# Side-chain replacements in a minibinder against a Treponema PIN domain-containing protein

The target was a PIN domain-containing protein from Treponema.

Target sequence: MLLASDNGMLLYAVIDTNVLVSAFLKENSVPRYIIDYMYAGKIIPVYNEEIIAEYSAVLHRSKFCFPTESVDIAVDAIQEIGLKFDSISITEPIPDPKDIVFYAVTLNARKQFETYLITGNIKHFPANPFVVTPRQFLDILTQ

Starting minibinder sequence: QIRRAIRIALRRFKRLYEKLKKKREKLLEKGSDPNPEFLFFLDYILFSLYKFFKEAEKEEEKEQ

Folding the sequences together gives this model.
């Protein structure tokens, strides 16, 4: 009997900022489990400079009251363990301009890796199987 | 037979782990009163990275 295919393959994901915010806000939540898996090496984050700048800007907002040092470490860790891909031009309409970079970086990374876009706002993006909610992505991870 | 993607990820996660271990040591060395939420978050990441190394070691052993 041949050995089964390697099911320990790393998955790649662009993480919407609101997922990261939600993970900071609430322990024992699906967004937090996604981030747990990322730091445990199950998910390789994909980013570019614009995405990192948004993570930092949003997570440092005083209304969240996150410790500044924790935000800095979290954002730095994503860059240390993740892969940087440039944005590319897209033709599909995306109503919120801030969402464009997340989708475009995902498309660019998909040229080389099975990359997902994890977002709570899947209706804001073109309908594609790689655009998934945190729950949908967690289901992929645990199958 | 070498899993290049896993080996590259191991190197990156190991660099992060060592960097954060040093930061933790420095934080506690001063005898200061570090923010307990920050220390807890730092330890959370360190433990997650440690688990990754243990799983990655098991995967390499299976391939040999």
């Amino acid at each position: 009997m041949l050995l089964a295919s390697d099911n320990g393959m790393l998955l790649y994901a662009v993480i919407d900022t609101n997922v990261l915010v939600s993970a900071f806000l609430k322990e024992n939540s699906v967004p937090r489990y996604i981030i747990d898996y990322m730091y445990a090496g199950k998910i390789i984050p994909v980013y570019n400079e614009e995405i990192i700048a948004e993570y930092s800007a949003v997570l440092h907002r005083s209304k969240f009251c996150f410790p500044t040092e924790s935000v800095d470490i979290a954002v730095d860790a994503i860059q240390e363990i993740g892969l940087k891909f440039d944005s590319i031009s897209i033709t599909e309409p995306i109503p919120d301009p801030k969402d464009i970079v997340f989708y475009a970086v995902t498309l660019n990374a998909r040229k080389q890796f099975e990359t997902y876009l994890i977002t709570g706002n899947i209706k804001h993006f073109p309908a594609n199987p790689f655009v998934v909610t945190p729950r949908q992505f967690l289901d992929i991870l645990t199958q | 037979q070498i899993r290049r993607a896993i080996r590259i990820a191991l190197r990156r996660f190991k660099r992060l782990y060592e960097k954060l271990k040093k930061k933790r040591e420095k934080l506690l060395e001063k005898g200061s009163d570090p923010n307990p939420e920050f220390l807890f978050f730092l330890d959370y990441i360190l433990f997650s990275l440690y688990k990754f190394f243990k799983e990655a070691e098991k995967e390499e052993e299976k391939e040999q």

All structures and binding effects described here were computed, and would need to be confirmed by experiment.

## Round 1: F41I, Y44V and F52H

Introducing F41I, Y44V and F52H into the starting design, the initial template, gave much lower predicted affinity. From binder helix 2, F41 had contacted target F24, S70 and A74, Y44 had hydrogen-bonded to target D36, and F52 had covered target A40 and G41. The variant could not be placed reliably, possibly because so much aromatic packing was removed.

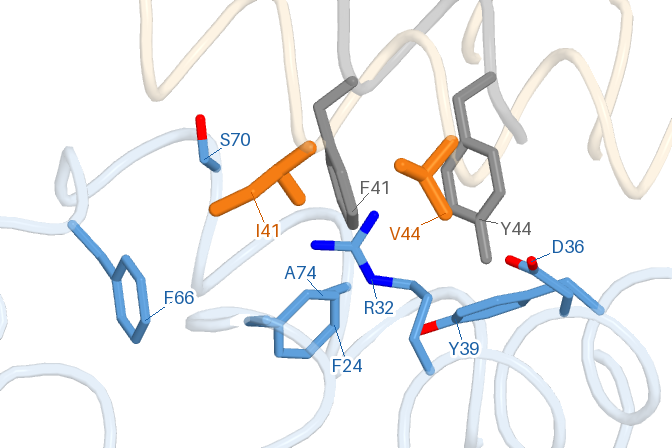
F41I and Y44V are shown with old side chains in gray, new ones in orange and target residues, including F24, D36 and Y39, in blue. These views use one predicted model apiece and draw its polar contacts as dashes; the discussion ignores those that don't recur across predictions.

## Round 2: A9R, F38L, S48N and K51I

Predicted affinity was higher with A9R, F38L, S48N and K51I, and this variant became the template. On binder helix 1, R9 reached farther than alanine, hydrogen-bonding to the backbone of target G41 and packing against target I44. N48 added contact with target A40, L38 lost target I73, and position 51 stayed outside the interface. The gains plausibly outweighed the losses, although no replacement was tested alone.

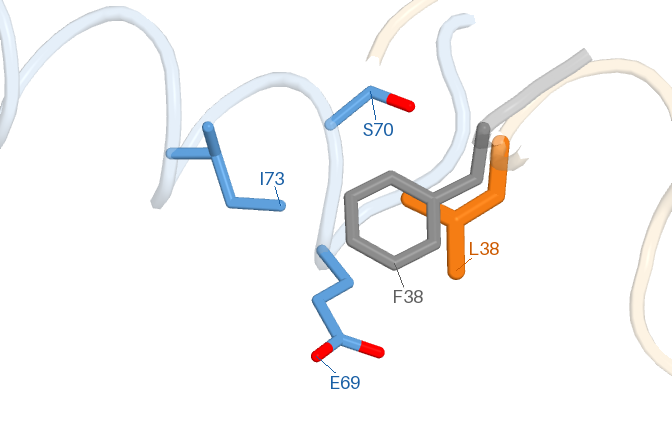
F38L is shown beside target E69, S70 and I73.

## Round 3: L38Y, I45H and E55F

L38Y, I45H and E55F lowered predicted affinity sharply and left the binding geometry uncertain. I45 had rested against target Y39, where a polar histidine may have fitted poorly. Tyrosine could also have disturbed the contacts that L38 had made with target E69 and S70.

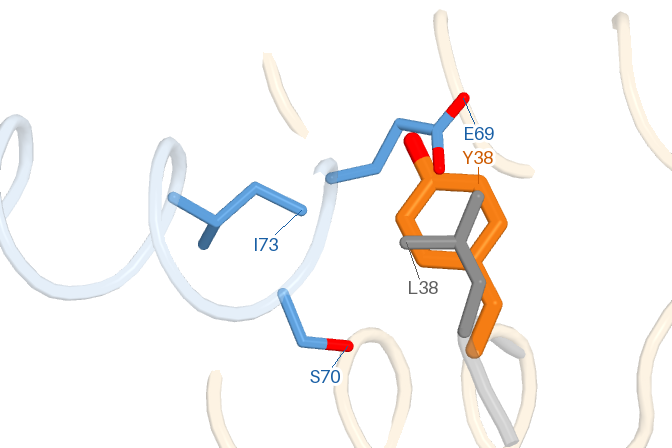
L38Y appears with target E69, S70 and I73.

## Round 4: I6W, L49M and F52W

The I6W, L49M and F52W variant had lower predicted affinity than the template. W6 and M49 only grazed the target. W52 still covered target A40 and G41, but binder N48 lost its contact with A40, suggesting that the larger ring altered the local fit.

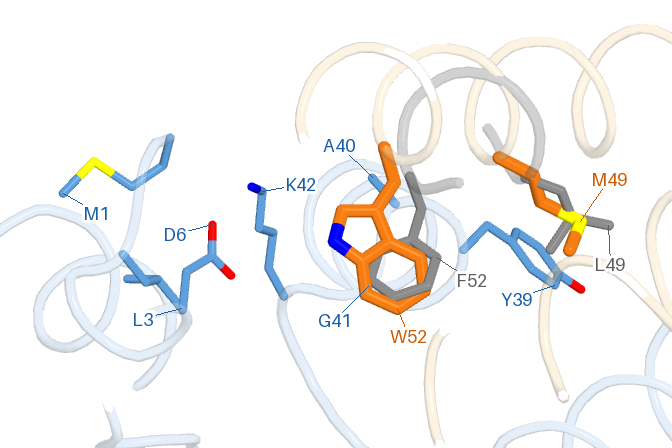
F52W and L49M are drawn near target Y39, A40, G41 and K42.

## Round 5: E37V, L49A and F53I

Together, E37V, L49A and F53I gave higher predicted affinity and were carried forward. V37 retained contact with target P67, whose nonpolar ring may suit valine better than glutamate. A49 and I53 made little or no target contact, so any contribution was probably indirect. Nearby, binder I45 gained contact with target I73 as F41 lost it.

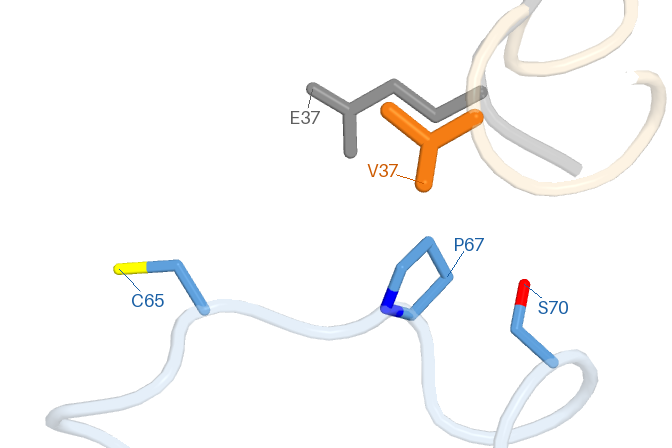
E37V is shown with target C65, P67 and S70.

## Round 6: L20I, F41Y and E55Y

Predicted affinity fell far below the template's with L20I, F41Y and E55Y. Y41 formed a hydrogen bond to target Y39 but lost target F66 and S70. I20 withdrew from target I73, and Y55 could not maintain the salt bridge to target K42. The new hydrogen bond apparently did not compensate.

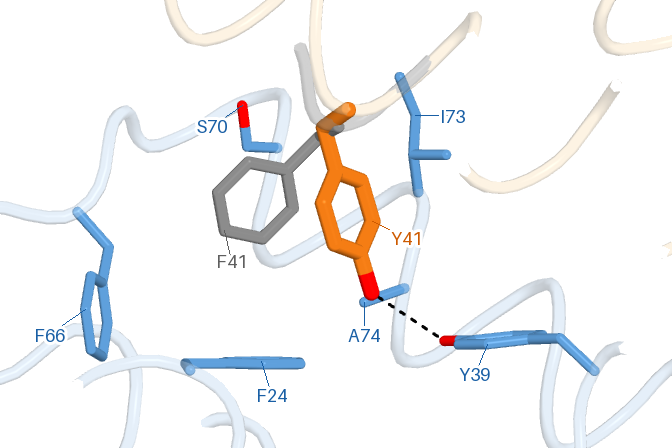
F41Y appears among target F24, Y39, F66, S70, I73 and A74.

## Round 7: I2V, R12Q and A56S

Lower predicted affinity followed I2V, R12Q and A56S. The shorter Q12 lost arginine's hydrogen bond to the backbone of target G82, while V2 and S56 gave up marginal contacts. Binder I45 also lost target A74, leaving the cause unresolved.

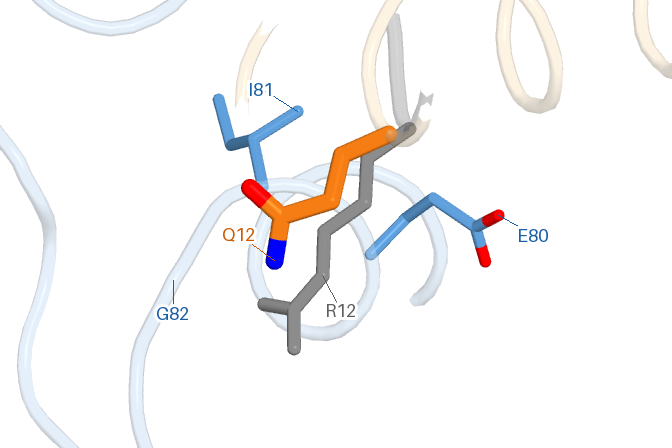
R12Q is drawn beside target E80, I81 and G82.

## Round 8: F13W, F41A and E55L

With F13W, F41A and E55L, predicted affinity was lower. W13 kept contact with target G41 and I81, but A41 was too small to fill the site lined by target F24, F66, S70 and A74. That vacancy and the loss of the E55 salt bridge to target K42 were both plausible causes.

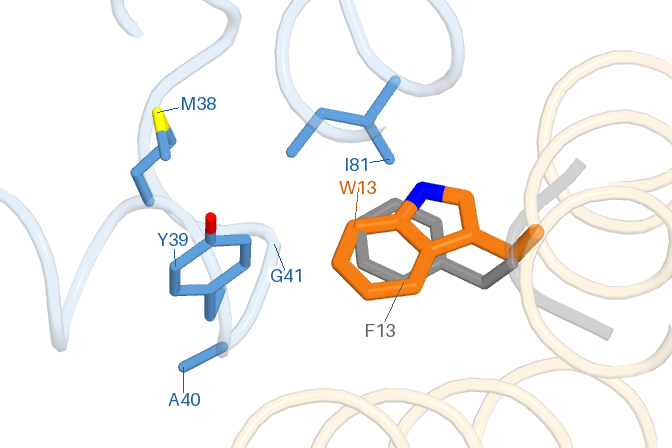
F13W is shown near target Y39, A40, G41 and I81.

## Round 9: R9N, F41K and E59W

R9N, F41K and E59W produced much lower predicted affinity, with no dependable model of the complex. Asparagine probably lacked the reach of R9 toward target G41 and I44. Lysine would have brought a charge into the largely nonpolar site that binder F41 had occupied.

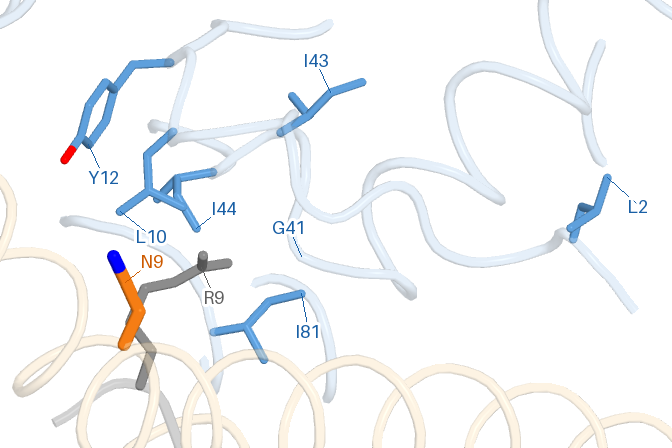
R9N appears with target L10, Y12, G41 and I44.

## Round 10: F13W, L16F, F40Q and Y44E

Combining F13W, L16F, F40Q and Y44E lowered predicted affinity. W13 hydrogen-bonded to the backbone of target Y39, and F16 extended its packing to target Y39, E80 and I81. However, E44 gave up tyrosine's packing and its hydrogen bonds to target D36. It paired with target R32 but also approached the like-charged target E27, probably an unfavorable exchange overall.

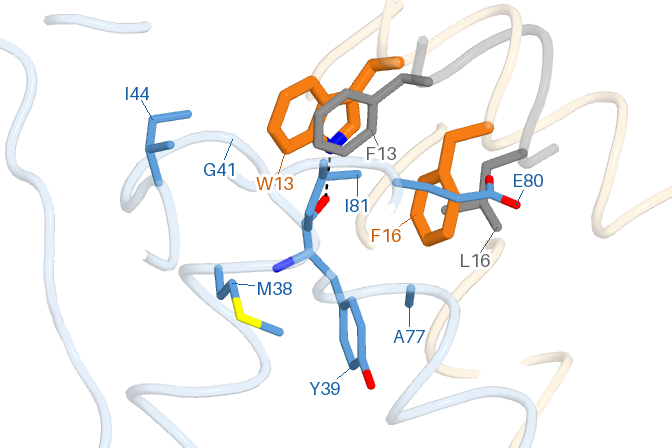
F13W and L16F are drawn with target Y39, G41, A77, E80 and I81.

## Round 11: R12Y, L38F and F40A

Predicted affinity was essentially unchanged by R12Y, L38F and F40A, so the template was retained. F38 regained target I73, while Y12 lost the hydrogen bond to target G82, suggesting that this bond was dispensable or could be offset. Binder F40 had only brushed target R32, so alanine removed little contact.

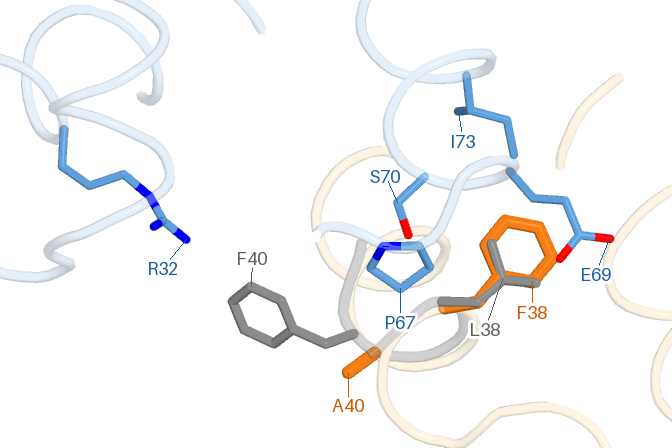
L38F and F40A are shown with target R32, E69, S70 and I73.

## Round 12: L42I, Y44M and N48V

The replacements L42I, Y44M and N48V left predicted affinity far lower. I42 and V48 kept their predecessors' target partners. The flexible M44, however, reproduced neither tyrosine's packing against target I35, D36 and Y39 nor its hydrogen bonds to D36. Binder I45 also lost target I73, A74 and A77, suggesting a wider loosening of helix 2.

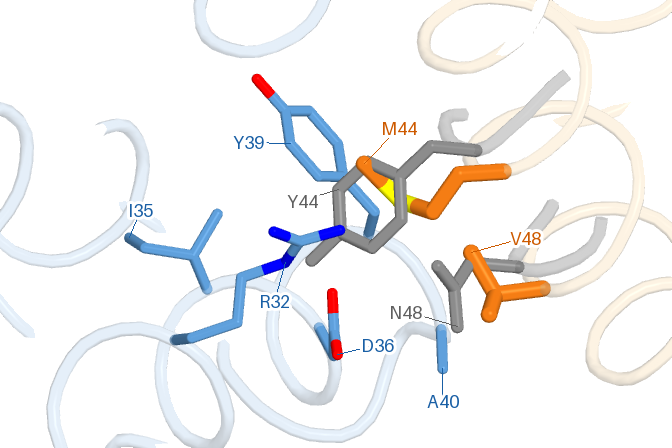
Y44M and N48V appear beside target I35, D36, Y39 and A40.

## Round 13: R12M, K23E, F52Y and E55L

Predicted affinity dropped steeply with R12M, K23E, F52Y and E55L, and the binder's position was unresolved. K23 and E55 had formed salt bridges with target E69 and K42, respectively. Reversing one charge and removing the other was likely costly, though the effects of M12 and Y52 could not be separated out.

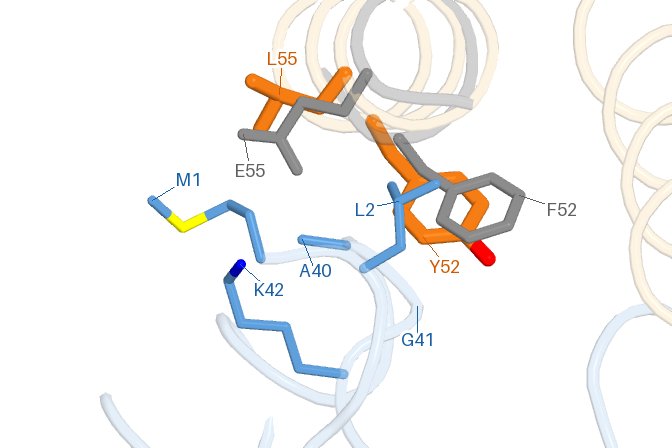
F52Y and E55L, overlaid on the template's pose, are shown near target L2, A40, G41 and K42.

## Round 14: R9I, F13Q, E55W and A56L

A variant carrying R9I, F13Q, E55W and A56L had much lower predicted affinity and no trustworthy bound arrangement. The side chains that had bonded to target G41 and K42 were gone. Polar glutamine was also presumably a poor substitute for the F13 ring against target A40, G41 and I81.

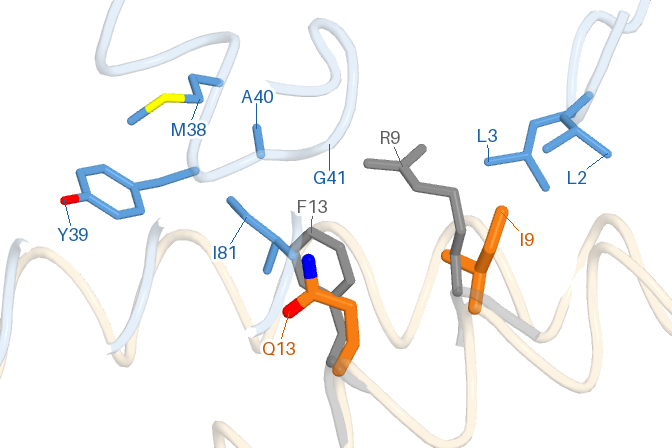
F13Q and R9I are drawn near target Y39, A40, G41 and I81.

## Round 15: F13I, F40W and E55L

F13I, F40W and E55L greatly lowered predicted affinity. The smaller, branched I13 scarcely reached target G41 and I81, and L55 lost the salt bridge to target K42. New packing between W40 and target R32 seemingly could not make up the difference.

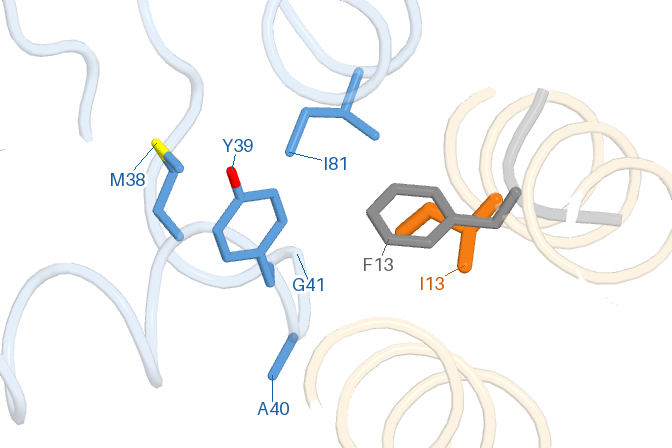
F13I is shown beside target A40, G41 and I81.

## Round 16: R9I, E55Y and A56W

After R9I, E55Y and A56W, predicted affinity was far lower. I9 still contacted target I44 and Y55 still contacted target L2, while W56 added little. The hydrogen bond to target G41 and the salt bridge to target K42 both disappeared, suggesting that nonpolar contact could not replace them.

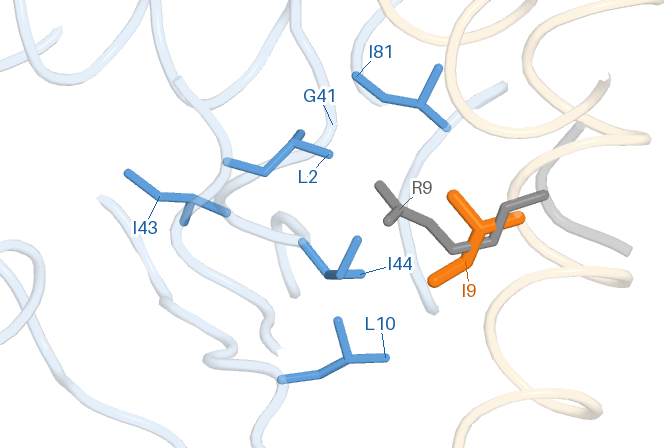
R9I appears with target L10, G41, I43 and I44.

## Round 17: L20I, A49G and F52L

Much lower predicted affinity resulted from L20I, A49G and F52L, and no reliable complex emerged. L20 had lain against target I73, and F52 against target L2, A40 and G41. Altered side-chain shapes may have spoiled those fits, while glycine may have destabilized binder helix 2.

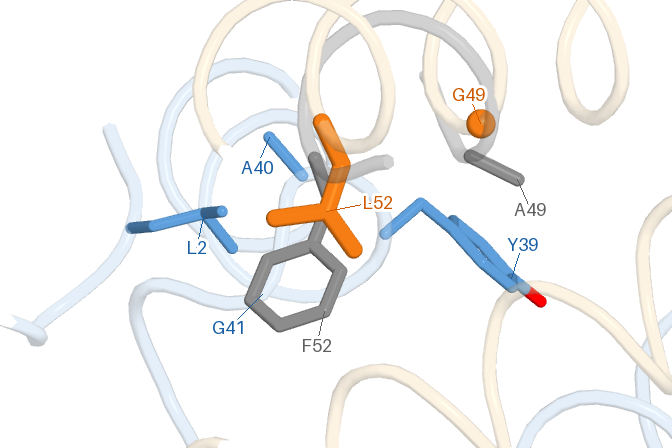
F52L and A49G are shown with target L2, Y39, A40 and G41.

## Round 18: A5M, R7K and L46M

A5M, R7K and L46M yielded higher predicted affinity and entered the template. The longer M5 packed against target L10, which alanine had hardly reached. Neither K7 nor M46 contacted the target consistently, so the added hydrophobic contact was a plausible explanation, though it was not isolated.

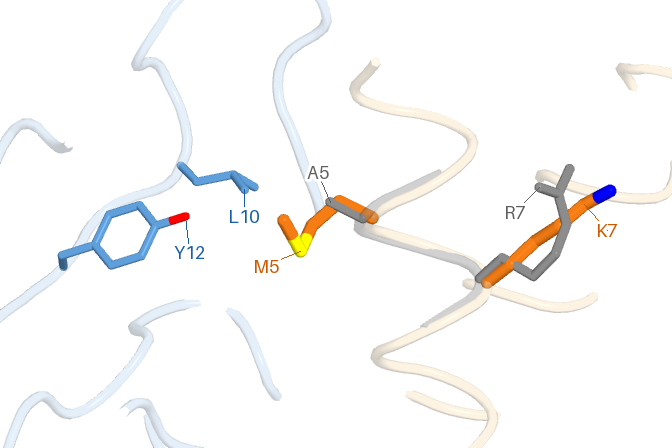
A5M and R7K are drawn with target L10 and Y12.

## Round 19: R15K, L39I and E60L

R15K, L39I and E60L left predicted affinity about the same and were not adopted. K15 stayed against target E80 without arginine's salt bridge, hinting that this pairing contributed little. Binder positions 39 and 60 remained away from the interface.

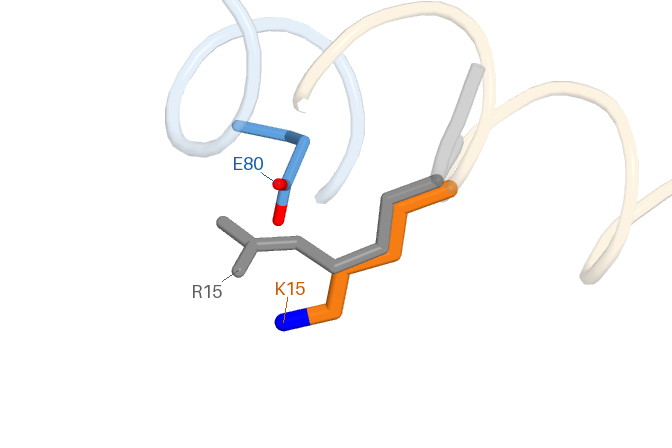
R15K is shown beside target E80.

## The final design and what the predictions favored

The best design came from round 18 and had much higher predicted affinity than the starting binder, with a confidently modelled interface. It combined A5M, R7K, A9R, E37V, F38L, L46M, S48N, L49A, K51I and F53I.

Final sequence: QIRRMIKIRLRRFKRLYEKLKKKREKLLEKGSDPNPVLLFFLDYIMFNAYIFIKEAEKEEEKEQ

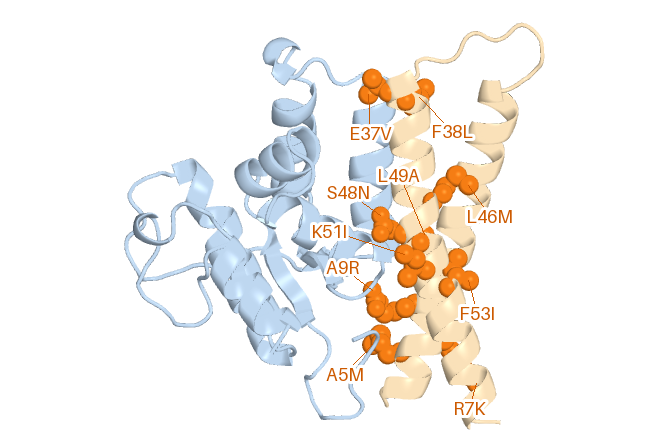
The whole final complex is shown with the target in pale blue, the binder in pale orange and side chains that differ from the start as orange spheres.

The predictions favored keeping the binder's original aromatic anchors. Phenylalanine suited position 41, among target F24, F66, S70 and A74. It also suited positions 13 and 52, where flat rings could closely approach target G41, which has no side chain. Tyrosine suited position 44, combining packing against target I35 and Y39 with hydrogen bonds to target D36. Binder L16, L20, L42 and I45 supplied aliphatic contacts along the target helix bearing I73, A74 and A77.

Around this core, the favored designs carried a long hydrogen-bond donor, R9, for the backbone of target G41, and an acid, E55, for target K42. Nonpolar M5 and V37, facing target L10 and P67, accompanied further predicted gains, while position 38 accommodated leucine or phenylalanine.

Because replacements were always grouped, these individual preferences remained inferences. Taken together, the predictions argued against shrinking, enlarging or adding polarity to the aromatic anchors, and against exchanging R9 or E55 for hydrophobic bulk.